The nanobody in this tutorial covers a mostly helical patch of chloramphenicol O-acetyltransferase from Alteromonadales, where aromatic side chains sit among polar and acidic ones. The enzyme inactivates the antibiotic chloramphenicol by acetylating it. All structures and all shifts in binding described here were computed, not measured in a laboratory.

Target sequence: MKKIELSSWHRKEHFEFYTSFKQPFFNVCGTVDVTKPLNYCKENQLSFFICSLFLLGYTANQIEPFRLRINNNEVDIHDELEISCTVLNNDESFSFCEFGGCKNFDIFYQRATQQLAQVKNGYKSLTSSNNIDNKIFCSVLPWLHFTSFSHAQKQDEHDSVPRIVMGKYKKNHNEIAMPVSVEVHHALVDGLHVGQYFEKLQQNFDDFFDQ

Starting nanobody: QVQLQESGGGLVQAGGSLRLSCAASGSISRFFKSGWYRQAPGKEREFVAGITLGRTREYADSVKGRFTISRDNAKNTVYLQMNSLKPEDTAVYYCAVVDLDSATSLTFGADSMQYWGQGTQVTVSS

Predicted structure:
């Protein structure tokens, strides 16, 4: 983990401006064509849920602003982000499931499979690990093909963790589209970076499993 | 419990091709990594090719460009396509896999593999 040198950072003034906001997070919703990875998962007996989560985090790792975190008025850069995802329990409550690092697909898939098995066996976790700085918080809203999203958030001046939500995919003619909500801290991330995220996300959804 | 059965070995002239298959039973589409290894008489077993669940592939330098590893998760099978065969490729070829549930590294050292097949002979004549 490294730190940004604020005195030489071109976003220093923007950082100071947005950290004064009561609600510094902003949200952008878009769609991703999931036709290719959905077919790949069906043909290879892989979980589309796990594969999609990996791609969300893998893409975020490729975009430096998504790896920045606020820590006591400083900015840390994390090398590898970790996925924490809410999973629906049998009693319709939620547990946090820690899927770990998102740079290597094989390791991620193995860990995710193990963590999901633990939740199915009744293990519940209401909090992630003590170190949440390198997290991305993910959720699935599988009942709705949303076009916009708003999430209740506690106002916490120390929280700069991105939130990414996947919705219900829907077939339109020859394509299958899935809505994705990206919610990020504006002191660290601009609309340009979210645009880059969606562009790279589509590339990864199309190409990651072709190779 | 996983059992592995190799097939496709045999005698071939130099420059020829063979396709080895390794069929697994007992654990379907749960392999974390799979590999091919070979052992010539009087030599140590050596790594030939490996493939992960996500289809990242590795090859020994001696076979790069000539051999291709692949997997078919629906058939629970790993393949080794061997082209441009040379007499020095003559060996017993072994398939090995690691279960998805096992903790392991992404390396393909023989000591990191969990289940092994019985081997199939490949003989390349000059």
């Amino acid at each position: 983990m490294k730190k940004i040198e604020l005195s030489s950072w071109h976003r220093k003034e923007h950082f100071e401006f947005y950290t004064s906001f009561k609600q510094p997070f902003f949200n952008v919703c878009g769609t991703v064509d999931v036709t290719k990875p959905l077919n790949y998962c069906k043909e290879n007996q892989l979980s589309f849920f796990i594969c999609s989560l990996f791609l969300l985090g893998y893409t975020a790792n490729q975009i430096e602003p998504f790896r920045l975190r606020i820590n006591n008025n400083e900015v840390d850069i994390h090398d590898e982000l970790e996925i924490s995802c809410t999973v629906l329990n049998n009693d319709e409550s939620f547990s946090f499931c820690e899927f770990g690092g998102c740079k290597n697909f094989d390791i991620f898939y193995q860990r995710a499979t193990q963590q999901l098995a633990q939740v199915k066996n009744g293990y519940k976790s209401l909090t992630s690990s003590n170190n949440i700085d390198n997290k991305i918080f993910c959720s699935v809203l599988p009942w709705l093909h949303f076009t916009s999203f708003s999430h209740a958030q506690k106002q916490d001046e120390h929280d700069s963790v991105p939130r990414i939500v996947m919705g219900k995919y829907k077939k339109n003619h020859n394509e299958i589209a899935m809505p994705v909500s990206v919610e990020v801290h504006h002191a660290l991330v601009d609309g340009l970076h979210v645009g880059q995220y969606f562009e790279k996300l589509q590339q990864n959804f199309d190409d990651f499993f072709d190779q | 419990q996983v059992q592995l059965q190799e097939s496709g070995g045999g005698l071939v002239q130099a420059g020829g091709s063979l396709r080895l298959s390794c069929a697994a039973s007992g654990s379907i589409s749960r392999f974390f990594k799979s590999g091919w290894y070979r052992q010539a008489p009087g030599k140590e077993r050596e790594f030939v090719a490996g493939i992960t669940l996500g289809r990242t592939r590795e090859y020994a330098d001696s076979v790069k460009g000539r051999f291709t590893i692949s997997r078919d998760n629906a058939k629970n099978t790993v393949y080794l396509q061997m082209n441009s065969l040379k007499p020095e490729d003559t060996a017993v070829y072994y398939c090995a896999v690691v279960d998805l549930d096992s903790a392991t590294s992404l390396t393909f050292g023989a000591d990191s593999m969990q289940y092994w097949g019985q081997g199939t002979q490949v003989t390349v004549s000059s």

Residues are numbered sequentially along each chain. In the starting model, all three binder loops and one framework residue met the target. In CDR1, F32 lay against target residues D106 and Q110. In CDR2, T52 hydrogen-bonded to D106 and rested on it, while the backbones of L53 and G54 also hydrogen-bonded to D106. The side chain of L53 sat against L46 and Y109, and R55 lay on Y40 and hydrogen-bonded to N44. Framework residue N73 also hydrogen-bonded to N44. In CDR3, L100 covered Y109 and Q110, with a backbone hydrogen bond to Q110, and L106 sat against I107. This was the first parent sequence; a variant replaced it only when its predicted binding was better.

## Variant 1: T52Y

This swap put a large aromatic ring in place of a small hydroxyl-bearing residue in CDR2. Predicted affinity was far lower, so the parent sequence stayed. T52 had both hydrogen-bonded to the target's D106 and rested on it. With Y52 the model gave no reliable placement, so its contacts cannot be read. Tyrosine keeps a hydroxyl, which suggests that its extra bulk was the difficulty.

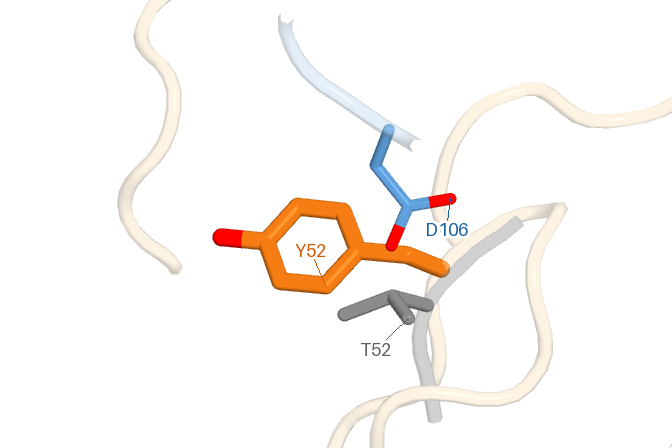
T52Y near target residue D106, with the old side chain in gray, the new one in orange and the target in blue. Only one of the repeated predictions is pictured each time, with dashes for its possible hydrogen bonds; the text goes by what most predictions agree on, which may be fewer bonds.

## Variant 2: F32Y and R55L

One swap added a hydroxyl to the CDR1 ring; the other replaced a charged CDR2 side chain with a greasy one. Together they underperformed the parent sequence in silico and were not kept. Y32 still covered D106 and Q110 on the target and gained a hydrogen bond to the backbone of D106. L55 stayed against Y40 and reached Q211, but R55's hydrogen bond to N44 was gone. That lost polar contact may have mattered, though the pair cannot show which swap did the harm.

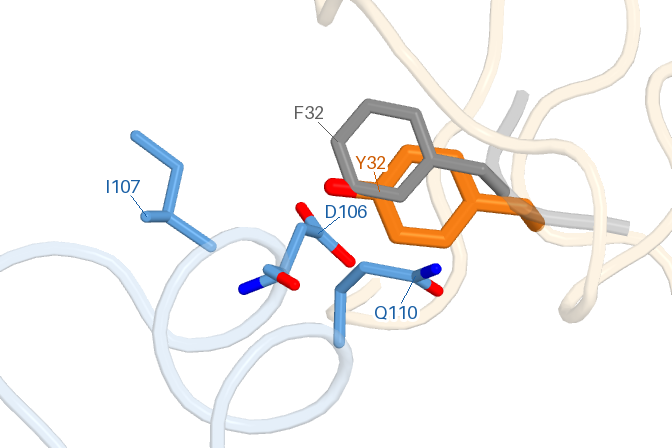
F32Y near target residues D106, I107 and Q110.

## Variant 3: S29A and T52K

S29, in CDR1, had no steady contact with the target; T52 was the CDR2 residue bonded to D106. Predicted binding was greatly reduced, and the parent sequence was retained. Neither new residue was placed with confidence. A lysine might be expected to suit the acidic D106, so charge alone evidently did not rescue the pair. The length of lysine at a spot held by small threonine is one possible reason.

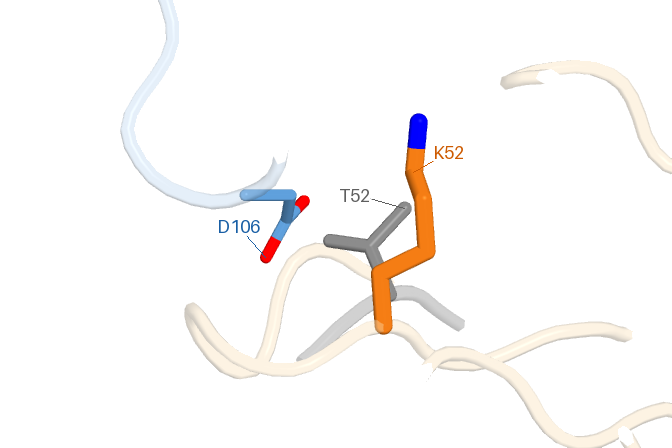
T52K near target residue D106.

## Variant 4: F31I

This single CDR1 swap exchanged an aromatic side chain for a smaller, branched aliphatic one. It outperformed the parent sequence in silico and became the new parent. Neither F31 nor I31 held a steady contact with the target, and the backbone hydrogen bond from L100 to Q110 disappeared. The contacts therefore do not explain the gain. An effect on the loop itself is possible, but the model does not establish one.

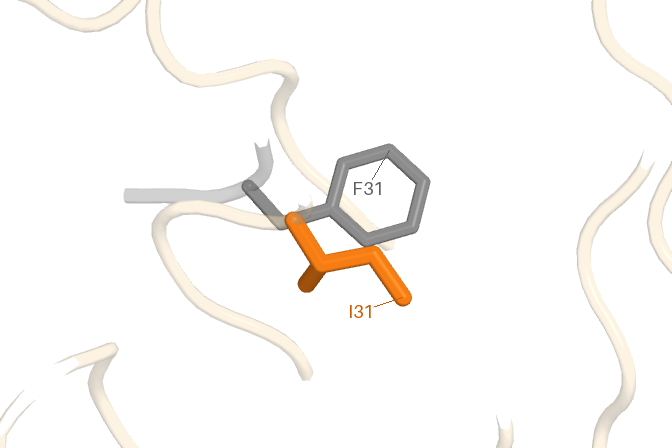
F31I in CDR1, with no target residue close enough to be drawn.

## Variant 5: L100Y and T104G

Both swaps fell in CDR3: a tyrosine replaced the leucine that lay over the target's Y109 and Q110, and a glycine replaced a threonine with no steady contact. Predicted affinity dropped sharply, and the parent sequence stood. Neither new residue had a dependable position in the model. Tyrosine is larger and more polar than leucine, so it may have suited that spot poorly, but the added glycine could also have contributed.

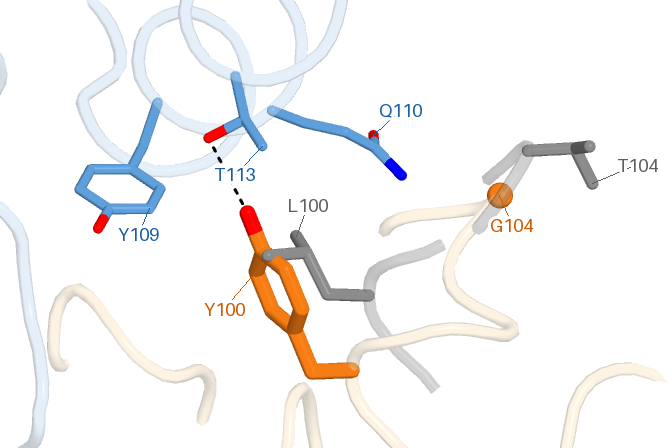
L100Y and T104G near target residues Y109, Q110 and T113.

## Variant 6: R30G and G54V

Here CDR1 lost a long charged side chain, while CDR2 gained a branched one where there had been none. The variant fell far below the parent sequence in predicted binding and was dropped. In the parent, R30's side chain hydrogen-bonded to the backbone of target residue Q45, and G54's backbone hydrogen-bonded to D106. The new residues were not confidently placed. Glycine at 30 has no side chain with which to make the Q45 bond, a plausible part of the loss, but the swaps were not separated.

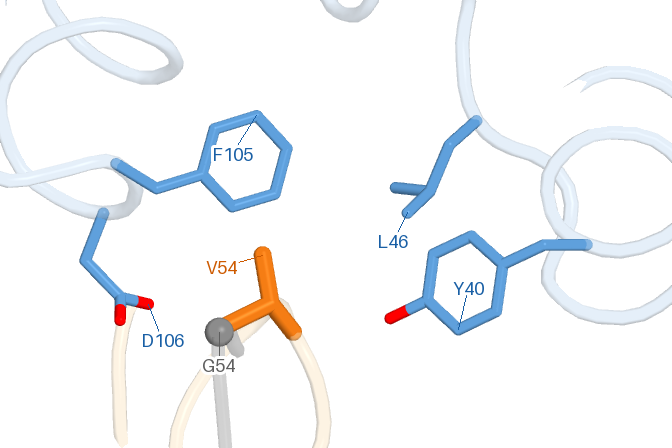
G54V near target residues Y40, L46, F105 and D106.

## Variant 7: F32L

This swap, made alone, replaced the CDR1 ring with a smaller aliphatic side chain. Predicted binding was reduced, and F32 remained in the parent sequence. F32 had lain firmly against D106 and Q110 on the target; L32 only grazed them. Elsewhere, the backbones of L100 and S102 each gained a hydrogen bond to Q110, yet this did not make up the difference. The likely reason is that leucine lacks the broad, flat surface of an aromatic ring.

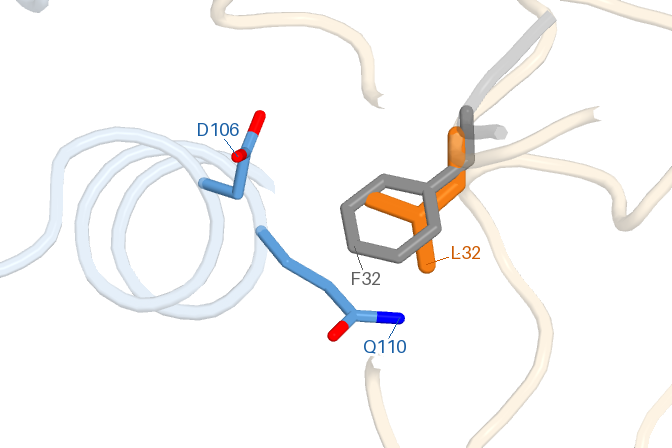
F32L near target residues D106 and Q110.

## Variant 8: R30Q and L100I

A neutral polar side chain replaced arginine in CDR1, and one aliphatic residue replaced another in CDR3. The pair showed improved predicted binding and became the parent sequence. Q30 kept the side-chain hydrogen bond to the backbone of Q45. I100 still covered the target's Y109 and Q110 and now reached T113 as well, while N73 lost its hydrogen bond to N44. The wider contact of I100 may have helped, but the model does not divide the credit between the swaps.

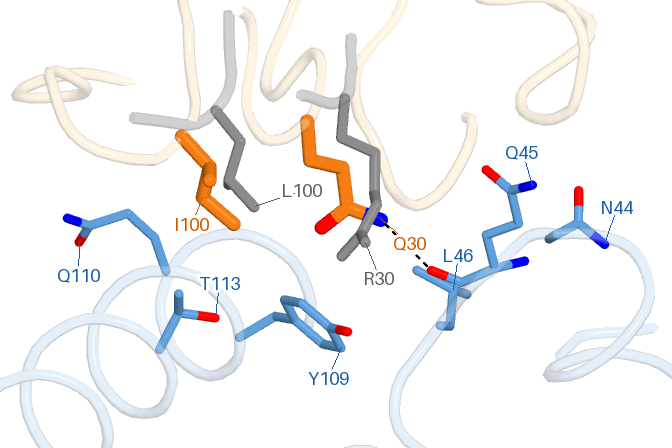
R30Q and L100I near target residues N44, Q45, L46, Y109, Q110 and T113.

## Variant 9: F32W and D101T

CDR1 received a larger aromatic residue, and CDR3 exchanged an acidic side chain for a small neutral one. Predicted affinity was higher, and both swaps passed into the parent sequence. W32 still lay against D106 and Q110 on the target and added a hydrogen bond to the backbone of D106. D101 had made only a glancing contact with Q114, which T101 did not keep. Tryptophan's size and its ability to hydrogen-bond may both have helped, though D101T could have contributed too.

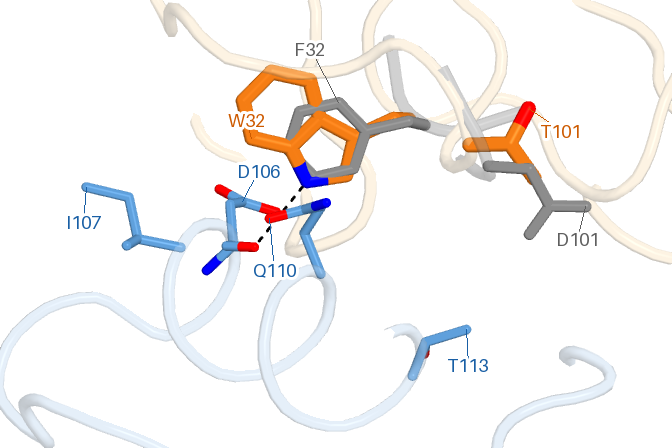
F32W and D101T near target residues D106, I107, Q110 and T113.

## Variant 10: T52I and R57K

Both swaps were in CDR2: isoleucine replaced the threonine on D106, and lysine replaced an arginine that lightly touched the target's Q211. The variant underperformed by a wide margin in silico, leaving the parent sequence in place. I52 still rested on D106 but could not hydrogen-bond to it. R55 gained contacts with F208 and T56 a hydrogen bond to D106, while Q30 and the backbone of L53 lost their hydrogen bonds. The missing hydroxyl at 52 is a plausible cause, although R57K came with it.

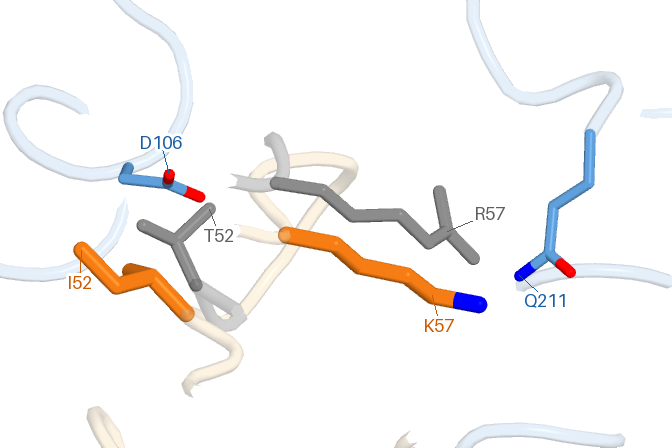
T52I and R57K near target residues D106 and Q211.

## Variant 11: Q30R and W32F

These two CDR1 swaps restored residues the starting nanobody had carried. Predicted binding was reduced, and the parent sequence kept Q30 and W32. R30 held the hydrogen bond to the backbone of target residue Q45 and also lay against Q45. F32 still covered D106 and Q110 but lost tryptophan's hydrogen bond to the backbone of D106. The smaller ring, without that bond, may account for the decline, but the share due to Q30R is unknown.

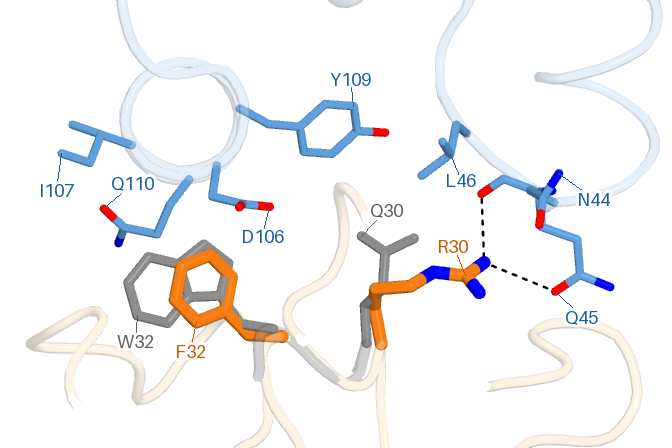
Q30R and W32F near target residues N44, Q45, L46, D106, I107, Y109 and Q110.

## Variant 12: W32R and L106W

CDR1 exchanged its aromatic ring for a charged chain, and CDR3 exchanged a leucine for a large ring. Predicted affinity was much lower, so neither swap was adopted. R32 stayed against the target's Q110 but lost D106 entirely. W106 kept D106 and I107 and added Q110, while I100 let go of Y109 and T113. Losing the aromatic surface at 32 probably hurt, but the bulk of W106 may have disturbed its neighbors as well.

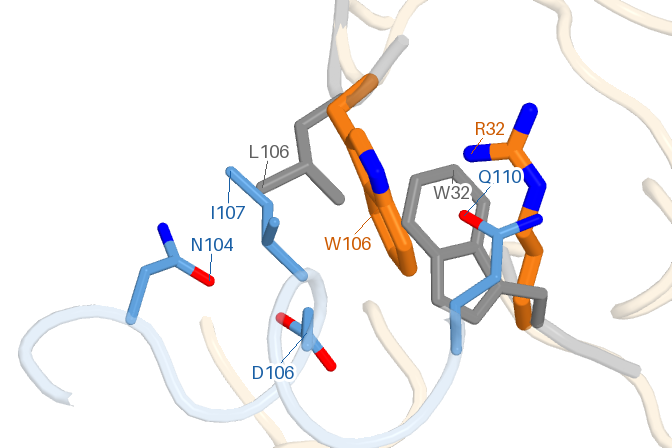
W32R and L106W near target residues N104, D106, I107 and Q110.

## Variant 13: T52S and R55S

Serine entered CDR2 twice, a small change at 52 and a drastic shortening at 55. The variant scored below the parent sequence in predicted binding and was set aside. S52 kept the hydrogen bond to D106 on the target but no longer rested on it. R55 had lain on Y40 and hydrogen-bonded to both Y40 and N44; S55 kept only the bond to Y40. Less side chain at both positions is a reasonable explanation, with no way to apportion it.

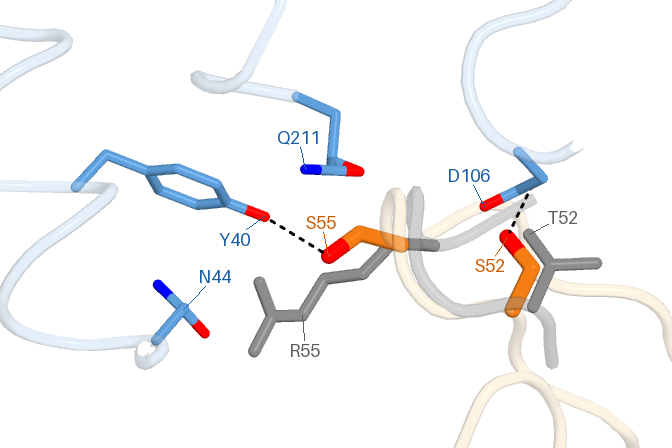
T52S and R55S near target residues Y40, N44, D106 and Q211.

## Variant 14: G54K

This single CDR2 swap gave glycine's position a long, positively charged side chain. Predicted binding was essentially unchanged, and the parent sequence was kept. K54 retained the backbone hydrogen bond to D106, lay against target residues F105, F208 and F209, and hydrogen-bonded to the backbone of F208. So many new contacts without a predicted gain suggest a hidden cost, perhaps in pinning down a flexible lysine.

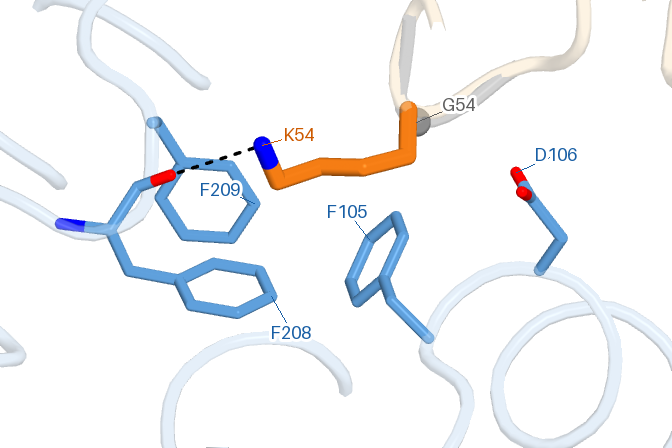
G54K near target residues F105, D106, F208 and F209.

## Variant 15: G54F

At the same position, phenylalanine now replaced glycine, again alone. Predicted affinity was far lower, and G54 stayed in the parent sequence. F54 preserved the backbone hydrogen bond to D106 and covered F105, F208, F209 and Q211 on the target. These contacts do not explain so large a loss. Unlike K54, F54 made no side-chain hydrogen bond, but whether that difference mattered is uncertain.

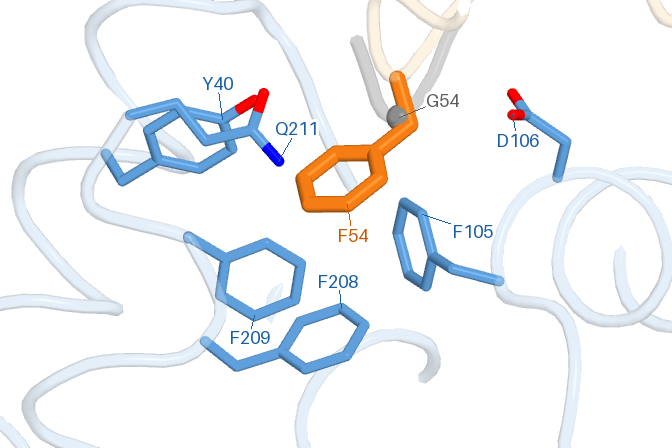
G54F near target residues Y40, F105, D106, F208, F209 and Q211.

## Variant 16: I100F and L106V

Both swaps changed greasy CDR3 residues, one to an aromatic ring and the other to a shorter aliphatic chain. The variant greatly underperformed in silico, and the parent sequence was retained. I100 had covered Y109, Q110 and T113 on the target, and L106 had rested on D106 and I107. Neither replacement was placed reliably. A flat ring may not fill the space of a compact branched side chain, but L106V could equally have contributed.

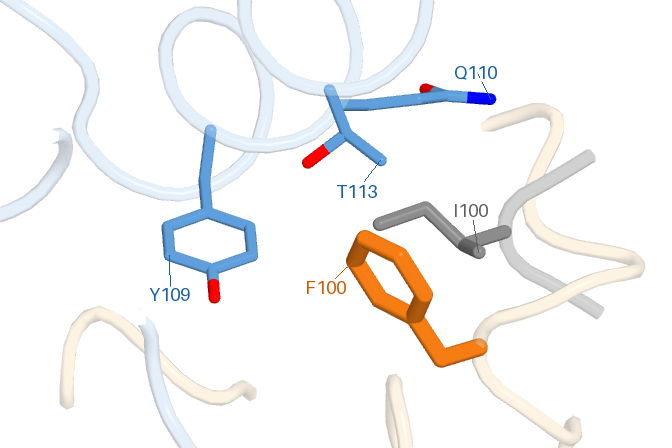
I100F near target residues Y109, Q110 and T113.

## The final design and its lessons

The best design carries F31I, R30Q, L100I, F32W and D101T, and its predicted affinity is far higher than that of the starting nanobody.

Final nanobody: QVQLQESGGGLVQAGGSLRLSCAASGSISQIWKSGWYRQAPGKEREFVAGITLGRTREYADSVKGRFTISRDNAKNTVYLQMNSLKPEDTAVYYCAVVDITSATSLTFGADSMQYWGQGTQVTVSS

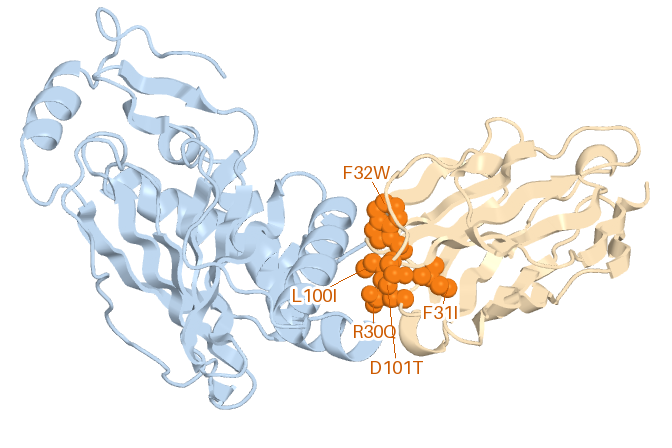
The whole final complex, with the target in pale blue, the binder in pale orange and the side chains that differ from the start as orange spheres.

The predictions center on the target's D106 and Q110. At binder position 32 they favor a broad aromatic residue, with tryptophan in the best design. Leucine alone was worse, and arginine did badly alongside another swap. A hydrogen bond to the backbone of D106 is not enough by itself, since tyrosine made one in a pair that still lost ground.

Position 52 appears to want threonine, which is small and offers both a hydroxyl and some surface to D106. Every replacement tried there accompanied a loss, though only tyrosine was tested alone. Position 55 seems best left as arginine, which spans Y40 and N44; leucine and serine both came in weaker pairs.

At position 100, beside Y109, Q110 and T113, the predictions favor a compact aliphatic residue, isoleucine over leucine, and advise against aromatic rings, although each test included a second swap. Leucine at 106 is the cautious choice, since tryptophan and valine both appeared in much weaker pairs. At position 30, a side chain able to hydrogen-bond to the backbone of Q45 looks useful, but the choice between glutamine and arginine remains unsettled.

Glycine at 54 is the safe option: lysine brought no gain and phenylalanine a large loss, so added contact is no guarantee of stronger predicted binding. Isoleucine at 31 is favored too, for reasons the contacts do not reveal.